# Mutating a minibinder against an acyltransferase

Target acyltransferase: MIQRIYSILYRITANLFPDSYCYVSFLGKSYHISIGLKYRRFLAKHIIKKCGKEVNIERHSHFGRNIVLGDYSGIGSRCHVPNGVVIGSHVMMGPEVVFYVRNHLFSRLDVPMCQQGFGEVKPIVIEDDVWIGRRVIILPGVTIGRGSVIGAGAVVAKDIPPYSVAVGNPCKVVRNRINNGI

Starting minibinder: SHVERGRQAHKAAARQSVKEAIEAIQLPKKSKKLEKLKEETLDKIQKAKSVLEQQLIMMDFTLKVISIAAN

Computed backbone of the complex, before any changes:
Amino acid sequence: MIQRIYSILYRITANLFPDSYCYVSFLGKSYHISIGLKYRRFLAKHIIKKCGKEVNIERHSHFGRNIVLGDYSGIGSRCHVPNGVVIGSHVMMGPEVVFYVRNHLFSRLDVPMCQQGFGEVKPIVIEDDVWIGRRVIILPGVTIGRGSVIGAGAVVAKDIPPYSVAVGNPCKVVRNRINNGI
Amino acid sequence: SHVERGRQAHKAAARQSVKEAIEAIQLPKKSKKLEKLKEETLDKIQKAKSVLEQQLIMMDFTLKVISIAAN
């Protein structure tokens, strides 16, 4: 019951507060005000069952109660993070990232696809220290390995090895950070 | 000036959005404490001199709503 109140308060009020990069000028100096992040963090920690410390959630994001959000990780503005997504620690997530954890079924030819239902959830795992660019789409069952960078606008349909730089649609590894950018 | 009028319009719109959010909060059980809290908070919001002050009032409101719901 009390978790439902936190969810209601988040839905109605959390997006009235500014994103983390807002500044306020006072006495000729600029101050970074993080009140919105602190407010969204406070509510989200009572909503997300496995929520780490010092998480940052930007405005207008949608997230499931049963996700995992590790320490010092963020969810960017207007992201969609459904149940079945596991996010490690120190993850940077840009705006408008979308996760898909299941597909509609389509293997039968004797029934319209809209009547075939959905397949099982295939969890998505984002390992520690991953940087996900703006407007990345991540498909069911994908693991993005520790320390990898996903370029803006990528569509990630396959696992990404650790310490990789991957870009494009379809997303392909173009560099390895261990070998100093290949 | 156009800049000052624009700033005042943004401030008024922000205030209205906050007032609408406060009015929209409901608890599963009816609560006279919540309705009194809403009236008091709406008055404070109307008198607030800045968007930052409105945000702090909203945070205080949120904590009090949680307290009411927990009892």

All structures and binding effects described here were computed, and none was tested by experiment.

## 1. I25V+L56A+I66L

Following I25V+L56A+I66L, predicted affinity decreased relative to the starting design, the first incumbent. In binder helix 3, A56 no longer reached target I35. Binder V25 kept its contacts with target L9 and I12, and L66 still met target Y6, L9 and F42. Lost hydrophobic cover over I35 was a plausible cost, even though binder V65 gained contact with target L9.

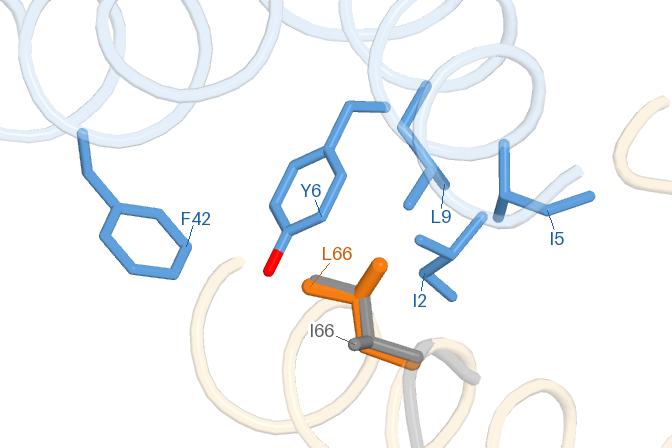
I66L near target Y6, L9 and F42, with the old side chain in gray, the new one in orange and target residues in blue. These views use one predicted model apiece and draw its polar contacts as dashes; some don't hold up in repeat predictions, and the text doesn't count them.

## 2. L56M+L63F+A69R

L56M+L63F+A69R was flagged for a large drop in predicted affinity. In the incumbent, these helix 3 positions lay against target I35, F42 and I5, respectively. The mutant could not be placed reliably on the target. A charged arginine may have suited the nonpolar I5 poorly, but its effect was not separable from the others.

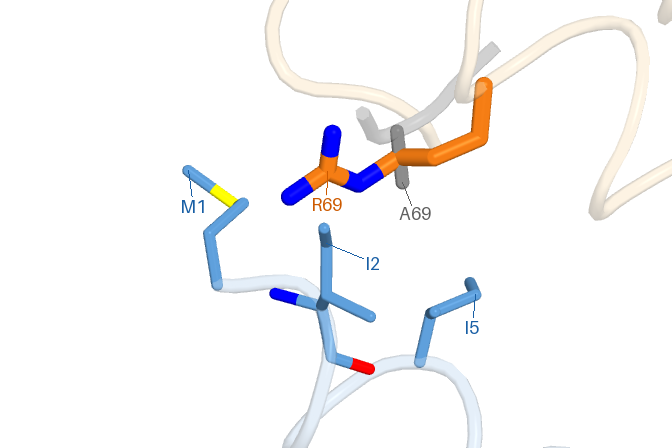
A69R beside target M1, I2 and I5.

## 3. L56F+V65T+I66F

For L56F+V65T+I66F, the prediction was much weaker binding. Binder L56 had rested on target I35, V65 had grazed target L9, and I66 had nestled among target Y6, L9 and F42. No dependable complex emerged, so crowding by the new aromatic rings remained a conjecture.

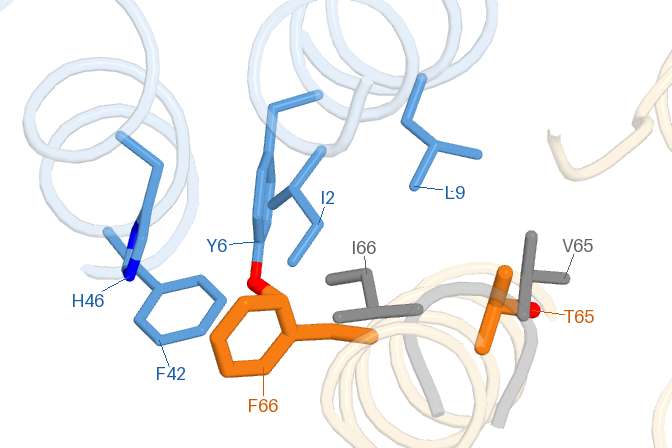
V65T+I66F with target Y6, L9 and F42.

## 4. L63E+V65A+I66M

With L63E+V65A+I66M made, the binder was expected to bind far worse. Binder L63 and I66 had both covered target F42, with V65 at the edge of target L9. The mutant's binding mode was uncertain, but a carboxylate against that aromatic ring would probably have shed water without gaining a polar partner.

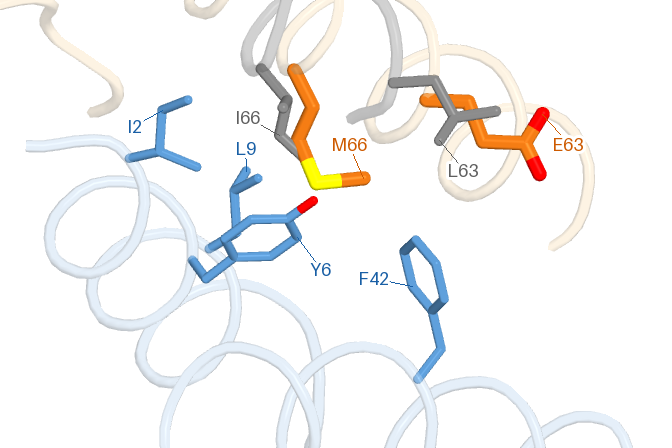
L63E+I66M with target Y6, L9 and F42.

## 5. L27V+A69W

Making L27V+A69W sent predicted binding down. Binder L27, in a loop, and A69, in helix 3, had shared target I5. Tryptophan kept that contact and extended to target M1 and I2, but the shorter V27 lost its hold, and binder A24 came off target I12. The wider reach apparently did not repay those losses.

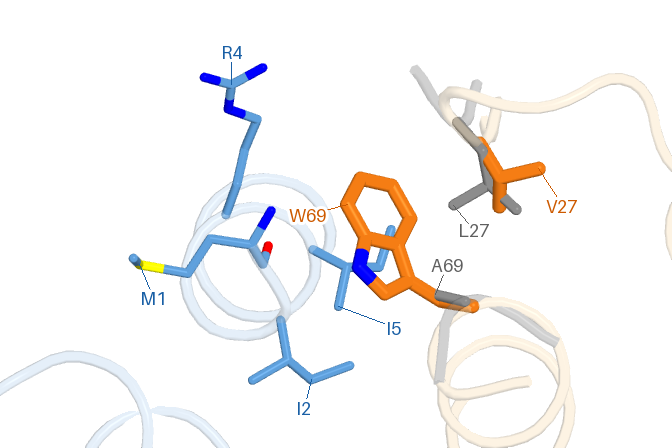
L27V+A69W around target M1, I2 and I5.

## 6. S17V+L63F

After S17V+L63F, computed affinity fell below the incumbent's. Binder S17, in helix 1, had only brushed target L16, while L63 had leaned on target F42. Both replacements were nonpolar, like their neighbors, yet the modeled arrangement was too uncertain to explain the decline.

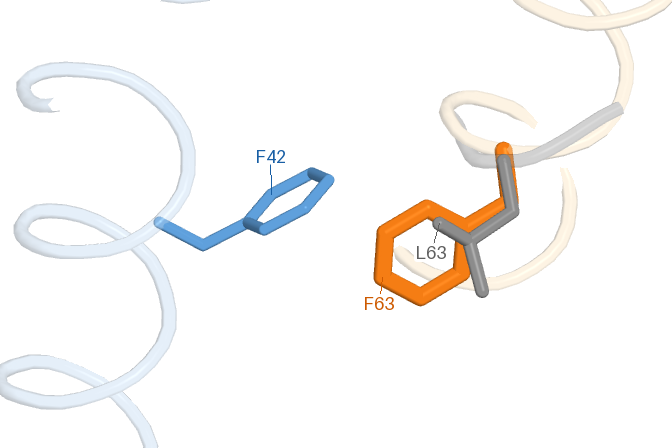
L63F next to target F42.

## 7. P28R+Q55M+M59D

P28R+Q55M+M59D registered a steep fall in predicted affinity. Binder P28 had lain at the fringe near target M1 and I5, Q55 against target F17, and M59 among target F17, I35 and Y39. The mutant had no trustworthy placement. A short, charged aspartate in that hydrophobic cluster was one likely liability.

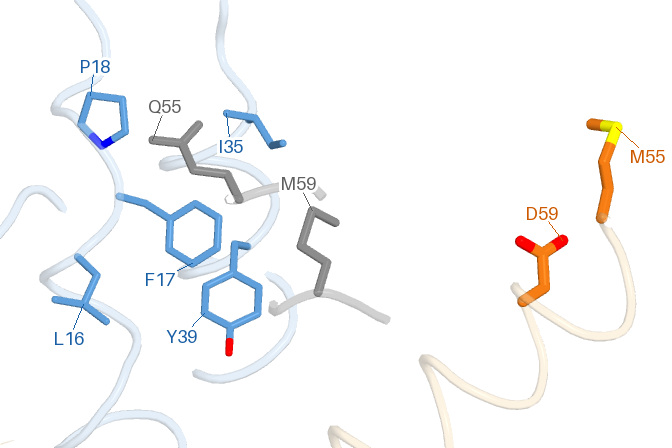
Q55M+M59D, overlaid on the earlier design's pose, with target F17, I35 and Y39.

## 8. L27M+Q55N+L63Y

The computed call on L27M+Q55N+L63Y was reduced binding. The original residues had contacted target I5, F17 and F42, respectively, and their replacements could not be located with confidence. Asparagine may have been too short for F17, or the tyrosine hydroxyl awkward to bury.

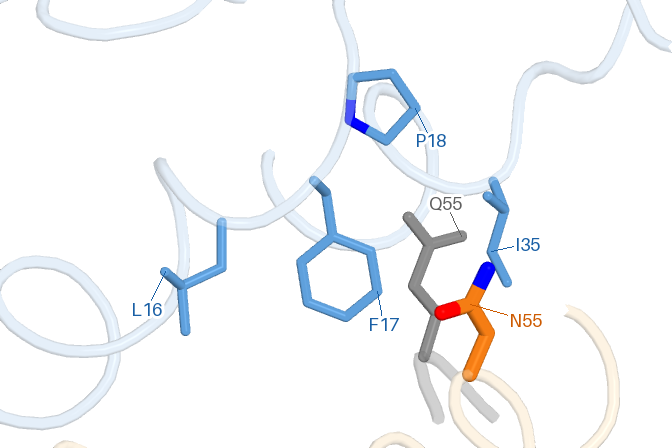
Q55N, superimposed on the earlier design's pose, near target F17, P18 and I35.

## 9. T62S+L63F

Once T62S+L63F was made, the binder was predicted to bind far better, and this mutant became the incumbent. Like threonine, binder S62 touched target L9 and Y39 and hydrogen-bonded to Y39, while F63 took over the contact with target F42. Binder helix 1 also changed its grip: S17 hydrogen-bonded to the backbone of target I12, and E20 and A21 settled against that residue. Binder A24 and I25 left I12, and I25 also left target L9.

Removing a methyl group at 62 may have let the binder resettle around an aromatic pairing with F42. L63F had already appeared in two losing mutants, so any benefit seemed to depend on context, and T62S was never tried alone.

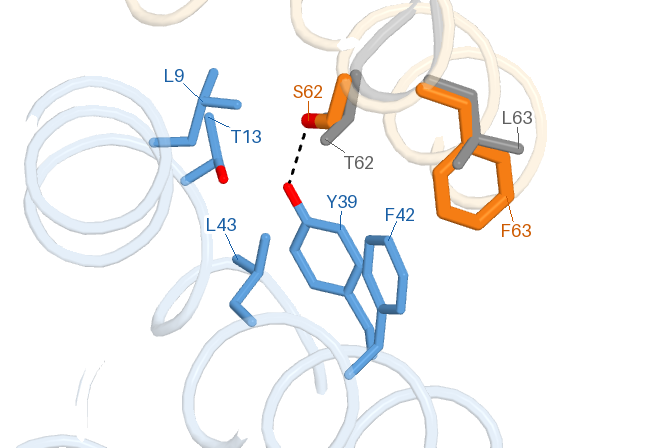
T62S+L63F with target L9, Y39 and F42.

## 10. H10F+A21V+K36E

On adding H10F+A21V+K36E, predicted binding went up, and all three mutations joined the incumbent. Binder F10 reached target L16, where histidine had made no lasting contact. V21 kept alanine's contact with target I12 and added target L9, although binder V65 lost L9. Position 36, in helix 2, stayed clear of the target. Extra hydrophobic burial along helix 1 was the likeliest explanation, with no single mutation isolated.

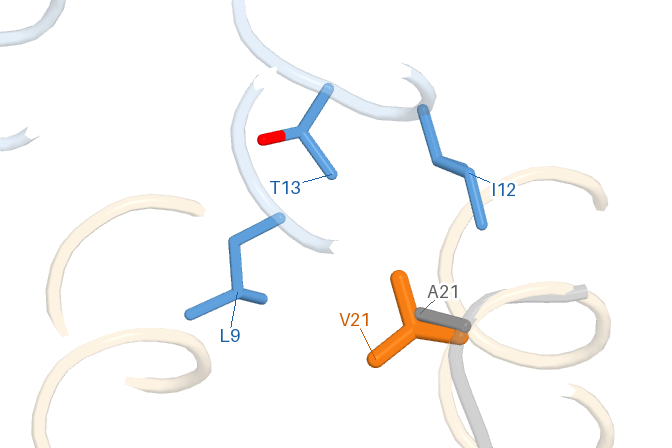
A21V facing target L9, I12 and T13.

## 11. A14I+I25V+Q55M

Following A14I+I25V+Q55M, modeled affinity decreased sharply against the new incumbent. Binder I25 had by now settled on target I5 and I8, its backbone hydrogen-bonded to target R4; V25 retained only I5. Binder M55 kept target F17 but traded I35 for P18, and binder I66 lost target F42. Position 14 still only skimmed target L16. The interface seemed to have loosened along both helices.

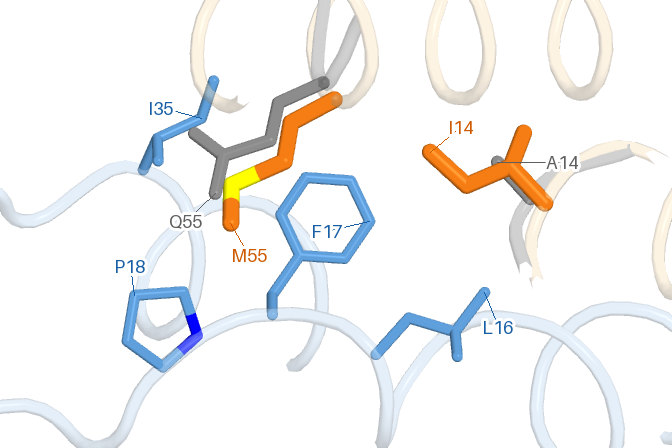
A14I+Q55M near target L16, F17, P18 and I35.

## 12. S17V+A24V+Q55M

S17V+A24V+Q55M was flagged as far lower in predicted affinity. In the incumbent, binder S17 and A24 had only glancing contacts around target I12, whereas Q55 lay against target F17 and I35. No reliable complex was obtained, but the recurrence of Q55M in large losses made it a suspect.

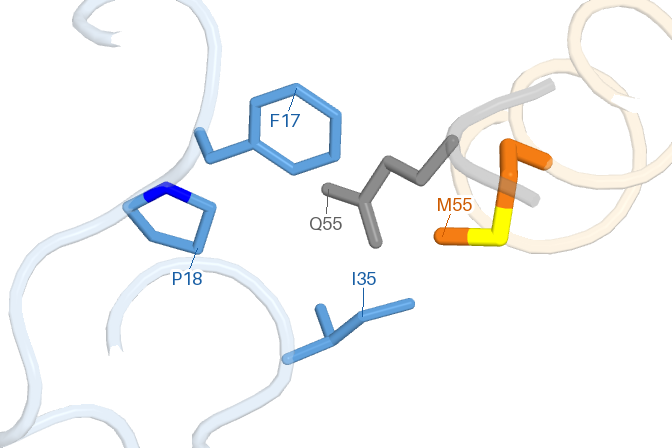
Q55M, mapped onto the earlier design's pose, with target F17, P18 and I35.

## 13. A24V+Q55M

For A24V+Q55M, the prediction was greatly reduced binding. The bound arrangement again remained unresolved, so keeping binder S17 had rescued nothing. Glutamine at binder 55 may have suited the rim by target F17 and I35 because it can lay its carbons on them while offering its amide to water, a polar tip that methionine lacks.

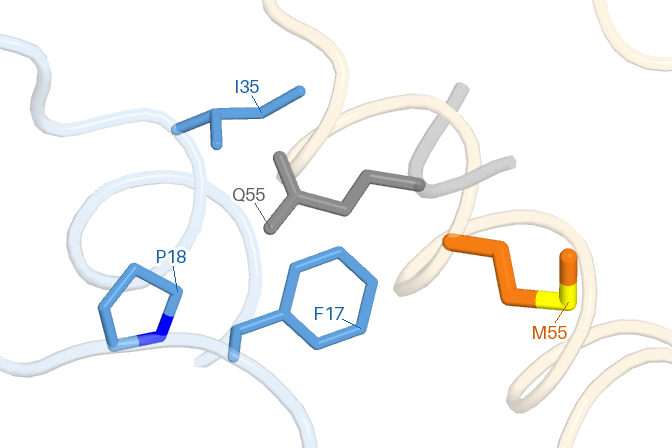
Q55M beside target F17, P18 and I35, with this mutant laid onto the earlier design's pose.

## 14. A24V+I25V

With A24V+I25V in place, the binder was expected to bind worse. Binder V24 gained packing against target I8 and a backbone hydrogen bond to target R4. V25 still met target I5 and I8 but lost its own bond to R4. Being one carbon shorter than isoleucine, it perhaps filled that surface less well.

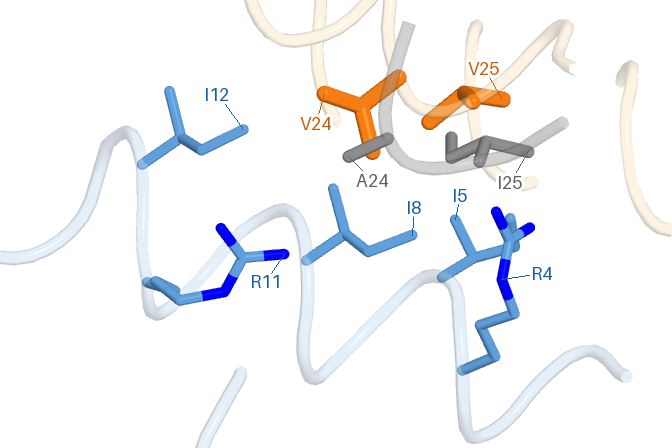
A24V+I25V along target R4, I5, I8 and I12.

## 15. A24V+K29E+D60E

Making A24V+K29E+D60E left predicted binding about where it was, and the incumbent stayed. Binder V24 pressed on target I8 and I12, which alanine had scarcely reached, while positions 29 and 60 had no stable target contact before or after. This tolerance of A24V pointed toward Q55M and I25V as the costs in the previous two mutants.

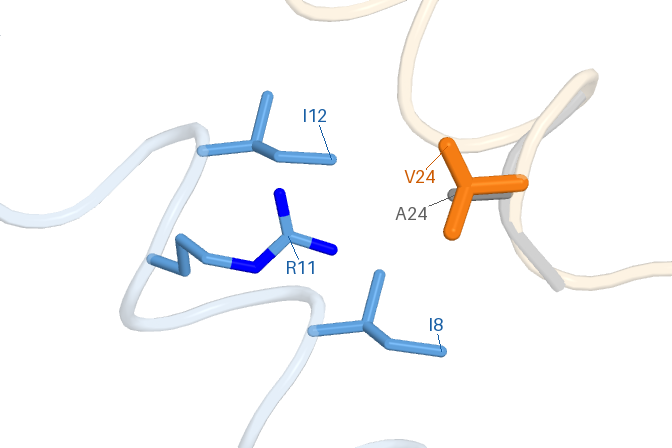
A24V near target I8, R11 and I12.

## 16. S17V+A70K

After S17V+A70K, computed affinity was roughly maintained, and neither mutation was kept. Both firmed up marginal contacts, binder V17 with target I12 and T13, and K70 with target I2. Binder M58 meanwhile switched from target T13 to L16. The added peripheral contact brought no evident net benefit.

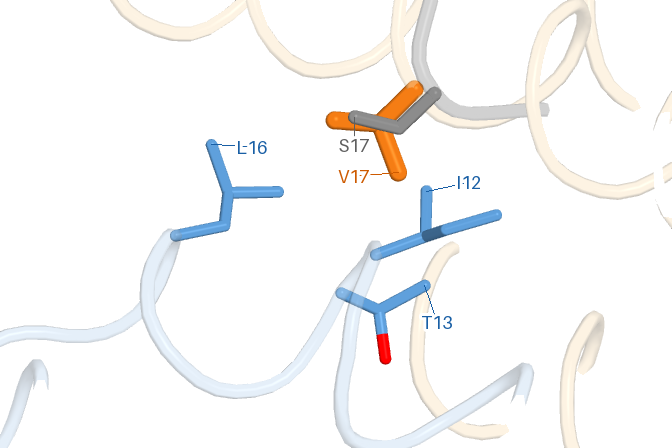
S17V among target I12, T13 and L16.

## 17. S17V+A24V+I25V

S17V+A24V+I25V registered a large decline in predicted affinity. Binder V17 met target I12 and T13, V24 met target I8 and I12, and V25 kept target I5 and I8. The backbone bond to target R4 passed from binder 25 to 24, and binder M58 again exchanged target T13 for L16. Adding S17V thus deepened the loss seen in mutant 14, for reasons the contacts did not reveal.

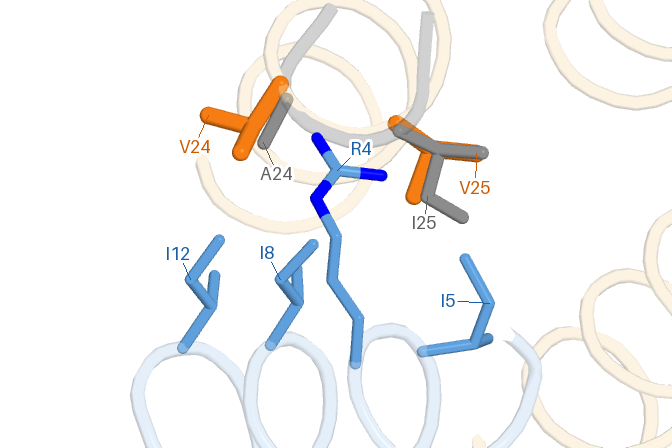
A24V+I25V with target R4, I5, I8 and I12.

## The final design and what the target wants

The best design was mutant 10, which carried H10F+A21V+K36E+T62S+L63F and was predicted to bind far better than the start.

Final minibinder: SHVERGRQAFKAAARQSVKEVIEAIQLPKKSKKLEELKEETLDKIQKAKSVLEQQLIMMDFSFKVISIAAN

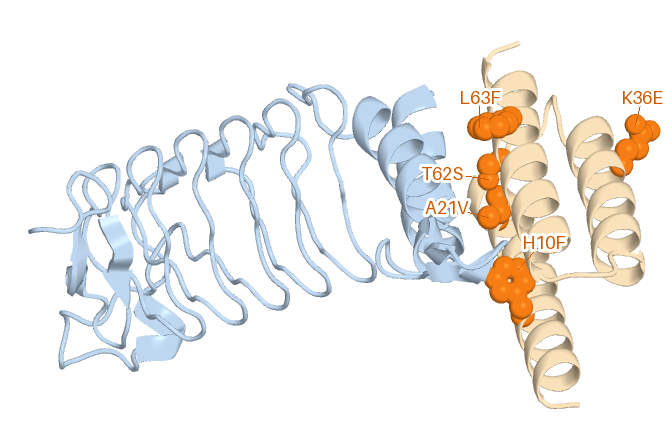
The final complex, with the target in pale blue, the binder in pale orange and side chains that differ from the start as orange spheres.

The predictions favored a mostly hydrophobic face spread across two binder helices. On helix 3, L56 and M59 covered target I35, with M59 also reaching target F17 and Y39, and M58 meeting target T13. Binder I66 fitted among target Y6, L9 and F42, and the small A69 sat on target I5. The largest gain paired a small hydroxyl side chain at 62, bonded to target Y39, with phenylalanine at 63 against target F42. On helix 1, the preferred set was an aromatic F10 on target L16, a branched V21 on target L9 and I12, and a full-length I25 on target I5 and I8.

The predictions disfavored every mutant that shortened binder I25, replaced Q55, L27, L56, I66 or A69, or put an acid at 59 or 63, although these mutations always came in combinations. Extra bulk at binder 17, 24 or 70 offered no predicted gain, even where it added contacts.